Side-chain preferences of a minibinder against a DinB family protein

The starting design was a 65-residue minibinder that laid its second and third helices against a DinB family protein from Bacillales. All structures and binding outcomes described here were computed, and none was measured.

Target sequence: MKTWILKQYDYHVWANRKVCEYLQGLSGEVYRKEIVSVFPSIYDTMVHIYVIDSGWLSFFNVGGVTEVSPAYLESLKDSIDRLVAETEGKRIEELGQLMDDLAARFRLFIEQHENLDTIYPSGDFRASCLDYIQHIVNHGTYHRGNVTAMLRQIGHPGTPTDYGYYLYTISH

Starting binder sequence: SHKGEVNARLEELKSQVHTAKTISDKLEFLDQYGKLAVAEKDEDRMAELDKLVVEVTAFGDGNNQ

Predicted structure:
């Protein structure tokens, strides 16, 4: 089970890296271009993936949240605002570095976790660590699909991040 | 009525959570929702807050538009 979820997480990291590397070959005008979509730009979509991944690691590090209170929501909002501010004005190379640094910490958390079936509360909602990690991987995959669609809208083919392609790359 | 006005306010706040464009704005409206639900001692709305926070934080904000 740990070997399998680490493979899923390593795919997530690989796919984020592939997108960031592709975007490095484009000008800032391209990946910051305002597009009528889920997020204002390709860059903002990648920031969203980073911010949400960061939030999930913090969530695990404190053992979840037993009571969803206004005070908790204020703290969560402040944390998200700080992460977004951290990314303001950064080039895609710098965002990619932030994502890589986060991935190293997150992977270590998964490796060191003694029981991935451990339940983490979010108020009354409860899911296993394994389910949350699977959500993180699915969430990233969902938004990278949005990035590909946005790239296509402005004349760029994007880069393959299909899981099957990942499996091909690690077999060689 | 007071209760009707509170209910209308809570529904308006929930609508604003769904239409807000950033997670930060969604959380601001959820904070207002939570404060009102606590002030009214509305246990059903406090339980709903937990679900709304999960929807906003676990599934991403772009999917709620």

Binder helix 2 ran along a helical stretch of the target from Pro70 to Asp81, mixing hydrophobic contacts with hydrogen bonds and a salt bridge. Helix 3 covered target Val68, Leu73, Phe125 and Trp56, and the binder's C-terminal tail reached target Tyr142. Each candidate was made from the running best, initially this design, and compared with it. Only improvements were carried forward.

The first candidate, F59Y, left predicted binding essentially unchanged. Binder Phe59, in helix 3, only grazed target His135 and His139. The variant could not be placed reliably, so the role of the added hydroxyl remained unknown.

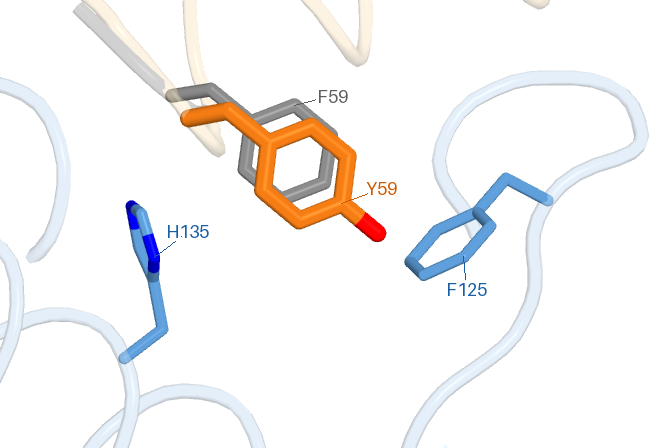
F59Y near target Phe125 and His135, with the old side chain in gray, the new one in orange and target residues in blue. Only one of the repeated predictions is pictured each time, with dashes for its possible hydrogen bonds; the text follows the consensus of the predictions, so the two can differ.

The D50I candidate was predicted to bind more weakly. In helix 3, binder Asp50 had rested against target Val68 and hydrogen-bonded to the backbone of target Asp124, despite their like charges. An isoleucine side chain cannot form that bond, a possible cause of the loss, although no dependable pose emerged to confirm it.

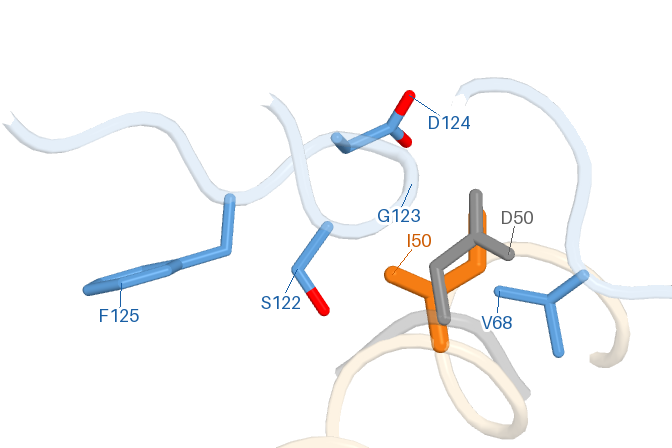
D50I with target Val68 and Ser122 through Phe125.

A58G was predicted to be tolerated. Removing this methyl group from helix 3 cost a contact with target Trp56, and a backbone hydrogen bond to target His135 faded to a light touch. Binder Val53 also left target Leu73, but new contacts with target Pro70, Gly123 and Phe125 may have compensated.

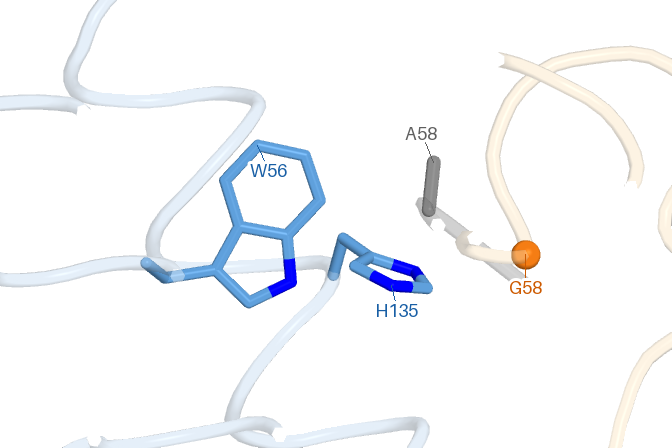
A58G beside target Trp56 and His135.

G60Q made no appreciable difference to predicted binding. Gly60, in the binder's tail, had skimmed target His48 and His139, and glutamine merely brushed target His143. Neighboring binder Asp61 picked up a contact with target Val38, without evident benefit.

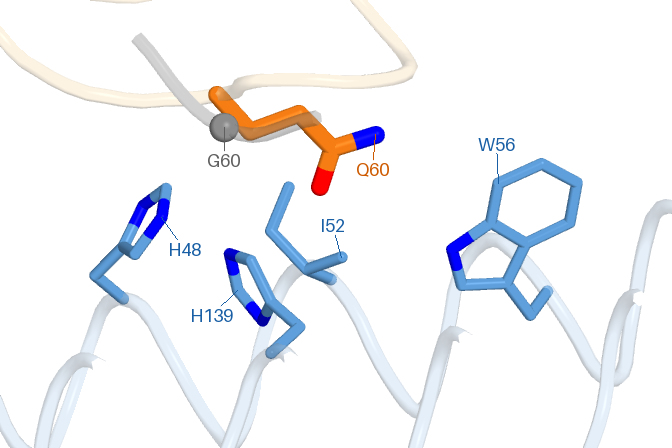
G60Q with target His48, Ile52, Trp56 and His139.

G34A brought a large predicted gain and became the running best. In helix 2, binder Gly34 had scarcely reached target Pro70, whereas alanine settled against its ring. The methyl group probably filled a small gap, and alanine also favors a helix more than glycine does. The gain came even though binder Ile23, Leu49 and Asp50 lost contact with target His48, Leu73 and Val68, respectively.

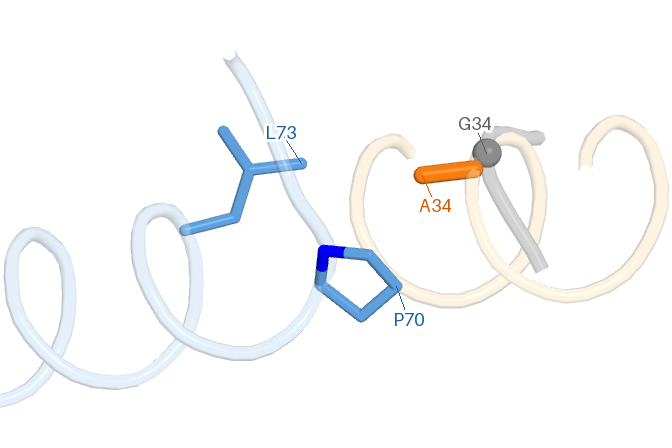
G34A next to target Pro70 and Leu73.

With V53Y added, the design was predicted to bind more tightly, and the mutation was kept. Binder Val53, in helix 3, had made only glancing contact with target Val68 and Leu73 in the running best. Tyrosine pressed against both, reached target Val65, Tyr72 and Ser122, and hydrogen-bonded to Tyr72. Its ring apparently filled a largely hydrophobic hollow too deep for valine. Elsewhere, binder Leu30 met target Leu73, and binder Asp50 exchanged its hydrogen bond to target Asp124 for simple contact.

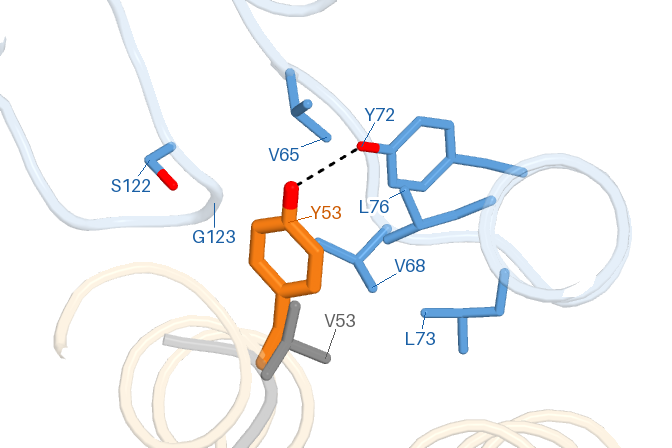
V53Y among target Val65, Val68, Tyr72, Leu73 and Ser122.

Predicted binding was improved by D50R, which joined G34A and V53Y in the running best. Binder Asp50 had lain against target Gly123 and Asp124, putting two negative charges close together. Arginine formed a salt bridge with Asp124 and also leaned on target Val68. Turning repulsion into attraction was the likely source of the gain.

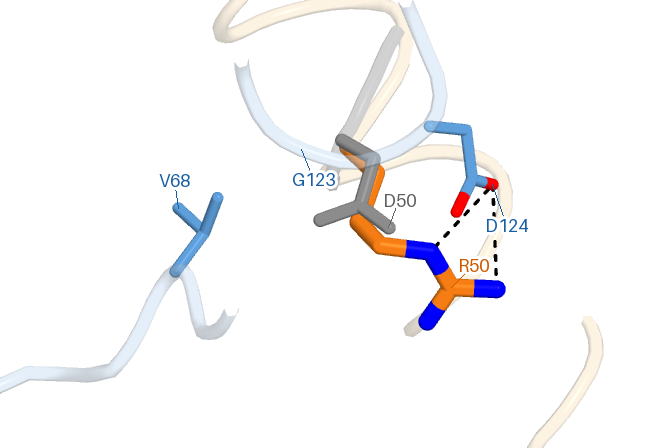
D50R with target Val68, Gly123 and Asp124.

The predicted effect of S24L was negative. Binder Ser24, in helix 2, had hydrogen-bonded to target Lys77 and Asp81. Leucine touched both, along with target Ile80, but lost the hydrogen bonds and presumably crowded charged groups with a nonpolar side chain. A new salt bridge from binder Glu28 to target Lys77 and a contact from binder Val38 to target Pro70 did not make up the difference.

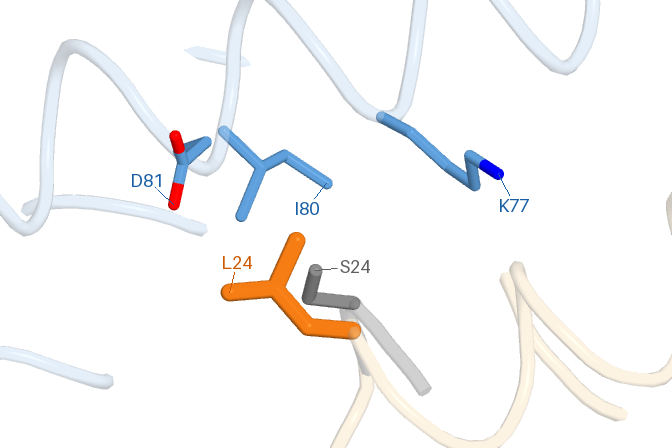
S24L beside target Lys77, Ile80 and Asp81.

D61T was predicted to be neutral. Asp61, in the binder's tail, had been at the edge of contact with target His139 and Tyr142, and threonine found no lasting partner. There seemed to be little to lose here.

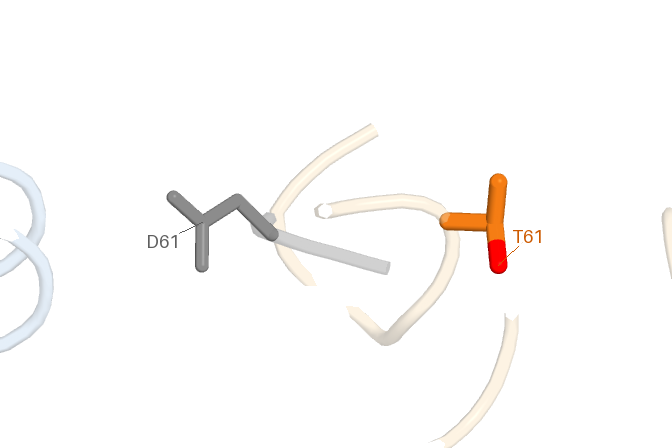
D61T, with the old binder laid onto the new pose and no target residue near enough to draw.

For N64L, predicted binding stayed about the same. Binder Asn64 had lightly touched target Phe39, while leucine rested on target Val38. A hydrophobic contact so near the end of a probably mobile tail may have been worth little.

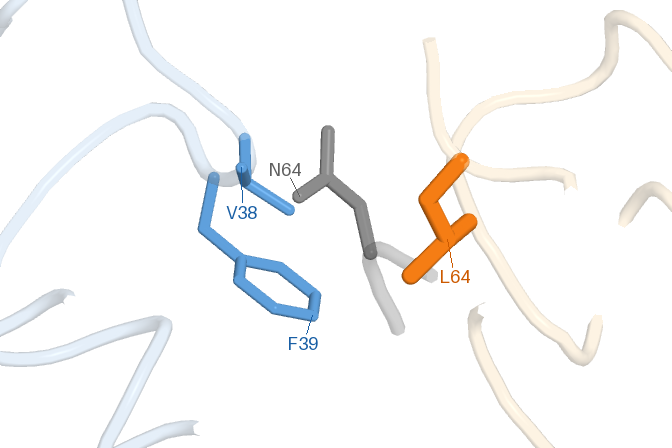
N64L near target Val38 and Phe39, with the old binder laid onto the new pose.

R50V reduced predicted binding. The binder lost the salt bridge from Arg50 to target Asp124 and that residue's contact with target Val68, and valine only skimmed target Ser122, Asp124 and Phe125. Together with D50I, this suggested that a beta-branched hydrophobic residue was a poor match for a helical position facing an acidic loop residue.

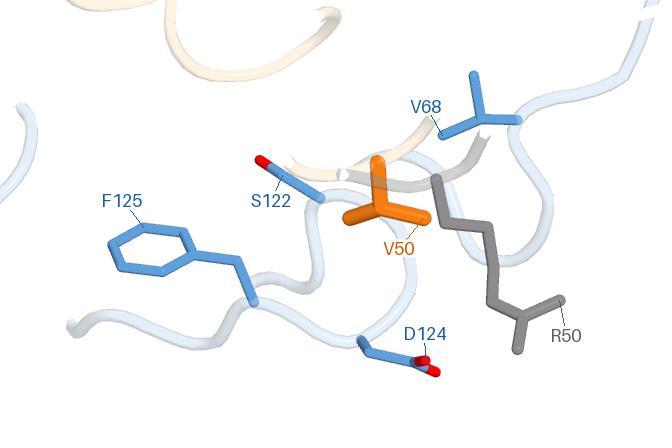
R50V with target Val68, Ser122, Asp124 and Phe125.

S24W was predicted to be severely damaging. It removed the binder hydroxyl at the site of the hydrogen bonds to target Lys77 and Asp81, and the resulting complex had no trustworthy arrangement. With leucine also disfavored, the simplest inference was that this site suited a small polar residue.

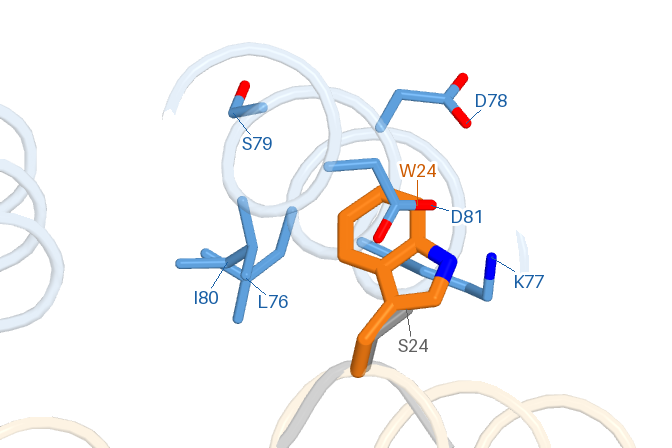
S24W laid onto the earlier design's pose, alongside target Leu76 through Asp81.

K35Y produced a predicted loss. In helix 2, binder Lys35 had lain across target Pro70 and formed a salt bridge with target Glu74. The candidate was modelled in a different pose, with Tyr35 against target Leu108 and Gln112 and its backbone hydrogen-bonded to Gln112. The lysine's charge pairing may therefore have helped hold the binder in its original position.

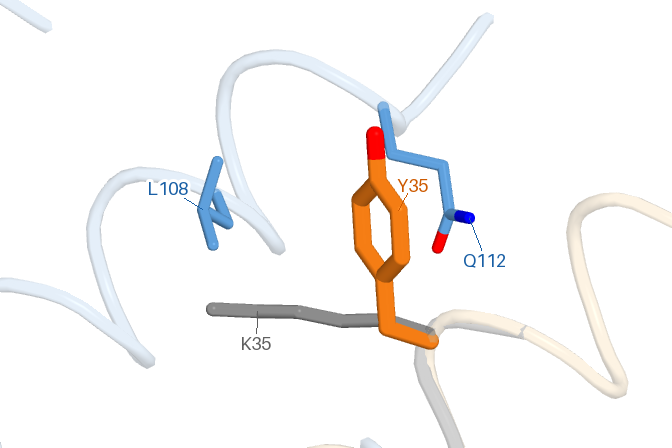
K35Y with target Leu108 and Gln112, the old binder being laid onto the new pose.

Predicted binding was effectively unchanged by N63M. In the running best, binder Asn63 no longer had a persistent contact with the target, and methionine made none either.

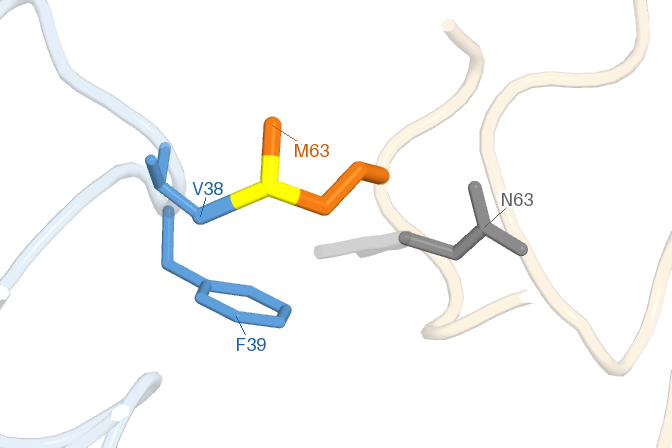
N63M with target Val38 and Phe39.

The A58Y candidate was predicted to bind about as well as the running best. Binder Ala58 by now offered only its backbone hydrogen bond to target His135. Tyrosine preserved that bond and added contact with target Trp56, and the contacts did not explain why this brought no benefit.

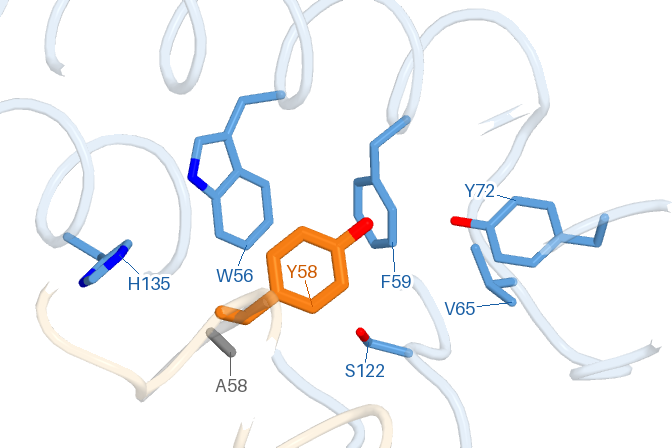
A58Y among target Trp56, Phe59, Val65, Tyr72, Ser122 and His135.

F59S caused a large predicted loss. Binder Phe59, peripheral at the start, lay against target Phe125 in the running best. The serine variant could not be positioned with confidence, but loss of that aromatic contact was a plausible cause. Tyrosine, which retains the ring, had been tolerated, though in the starting design.

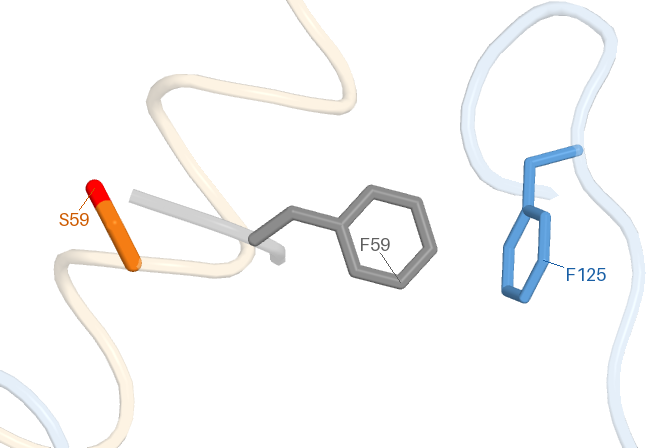
F59S laid onto the earlier design's pose, beside target Phe125.

E28D had no clear effect on predicted binding. Glutamate and aspartate at this position in binder helix 2 both rested against target Lys77, so the shorter side chain preserved charge and contact alike.

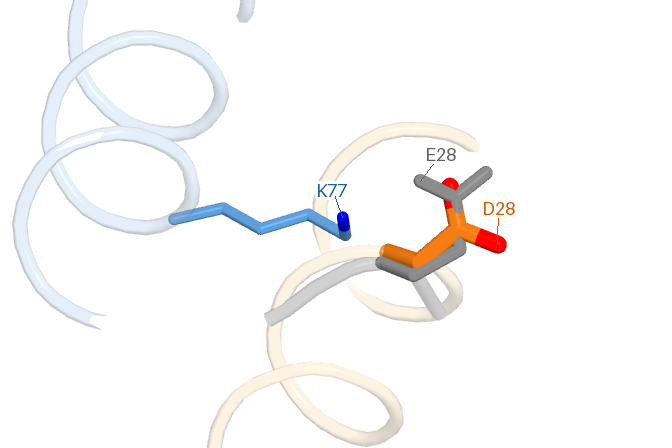
E28D next to target Lys77.

With L49A, the binder was predicted to bind much more weakly. Its Leu49, in helix 3, had covered target Val68, whereas alanine made no stable contact with the target. The size of the loss suggested that the leucine was an important hydrophobic anchor, and it may also have supported the binder's own fold.

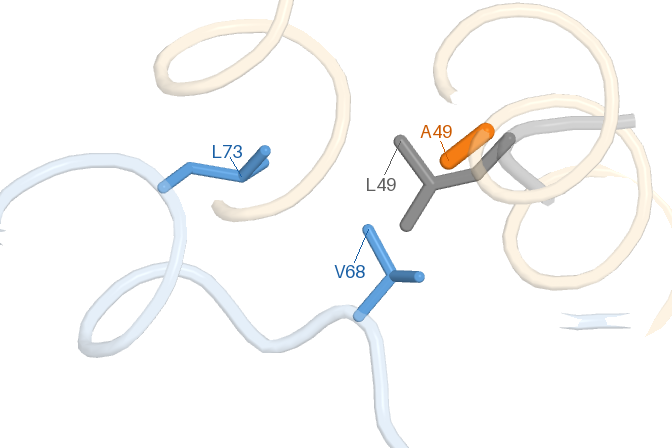
L49A with target Val68 and Leu73.

A58L was predicted to be advantageous and became the running best. Binder Leu58 gave up the backbone hydrogen bond to target His135 but nestled against both target Trp56 and Phe125. Glycine and tyrosine, each neutral here, had not engaged this pair together, so bridging the two aromatic rings probably accounted for the gain.

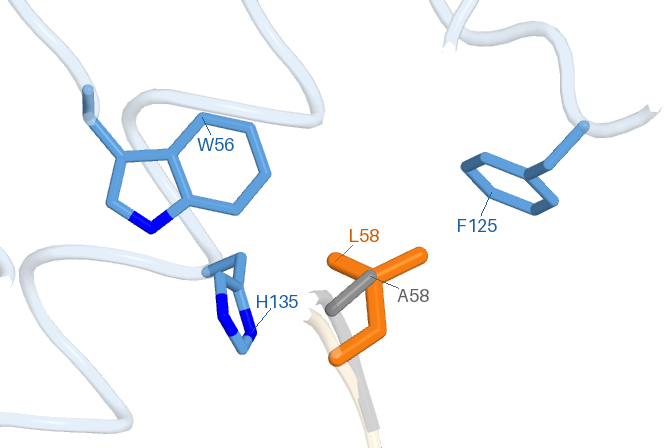
A58L with target Trp56, Phe125 and His135.

The best design overall was G34A+D50R+V53Y+A58L. It was predicted to bind far more tightly than the starting design, and its interface was modelled with confidence.

Final binder sequence: SHKGEVNARLEELKSQVHTAKTISDKLEFLDQYAKLAVAEKDEDRMAELRKLYVEVTLFGDGNNQ

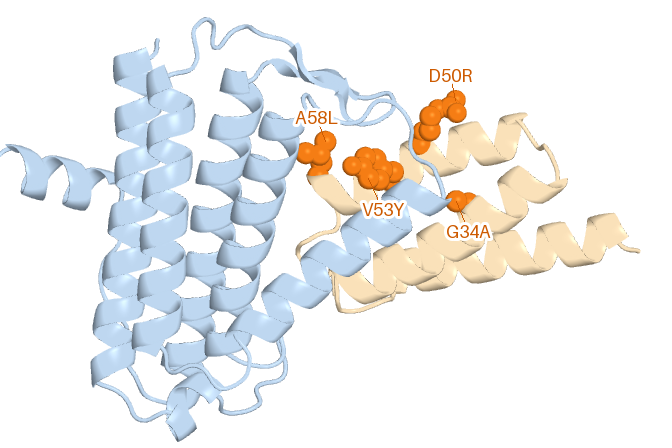
The whole final complex, with the target in pale blue, the binder in pale orange and the side chains changed by G34A+D50R+V53Y+A58L as orange spheres.

The predictions favored a binder whose helix 2 fitted closely along the target, with a small polar Ser24 hydrogen-bonding to target Asp81, a compact Ala34 against target Pro70, and a positive Lys35 paired with target Glu74. Binder Ile23, Leu27 and Leu30 supplied hydrophobic contacts along the same stretch, although they were never varied. On helix 3, the favored residues were Leu49 over target Val68, a long positive Arg50 opposite target Asp124, Tyr53 filling the hollow beside target Tyr72, an aliphatic Leu58 spanning target Trp56 and Phe125, and an aromatic ring at position 59, even though Phe59 was not among the final design's steady contacts.

The predictions disfavored bulky hydrophobic residues at binder position 24, glycine at 34, tyrosine in place of the charge at 35, acidic or beta-branched hydrophobic residues at 50, and small side chains at 49 or 59. They were indifferent to the length of the acid at 28 and to every mutation tried in the tail. The predicted gains all came from the two helices, where side-chain size and charge could be matched to the facing target surface.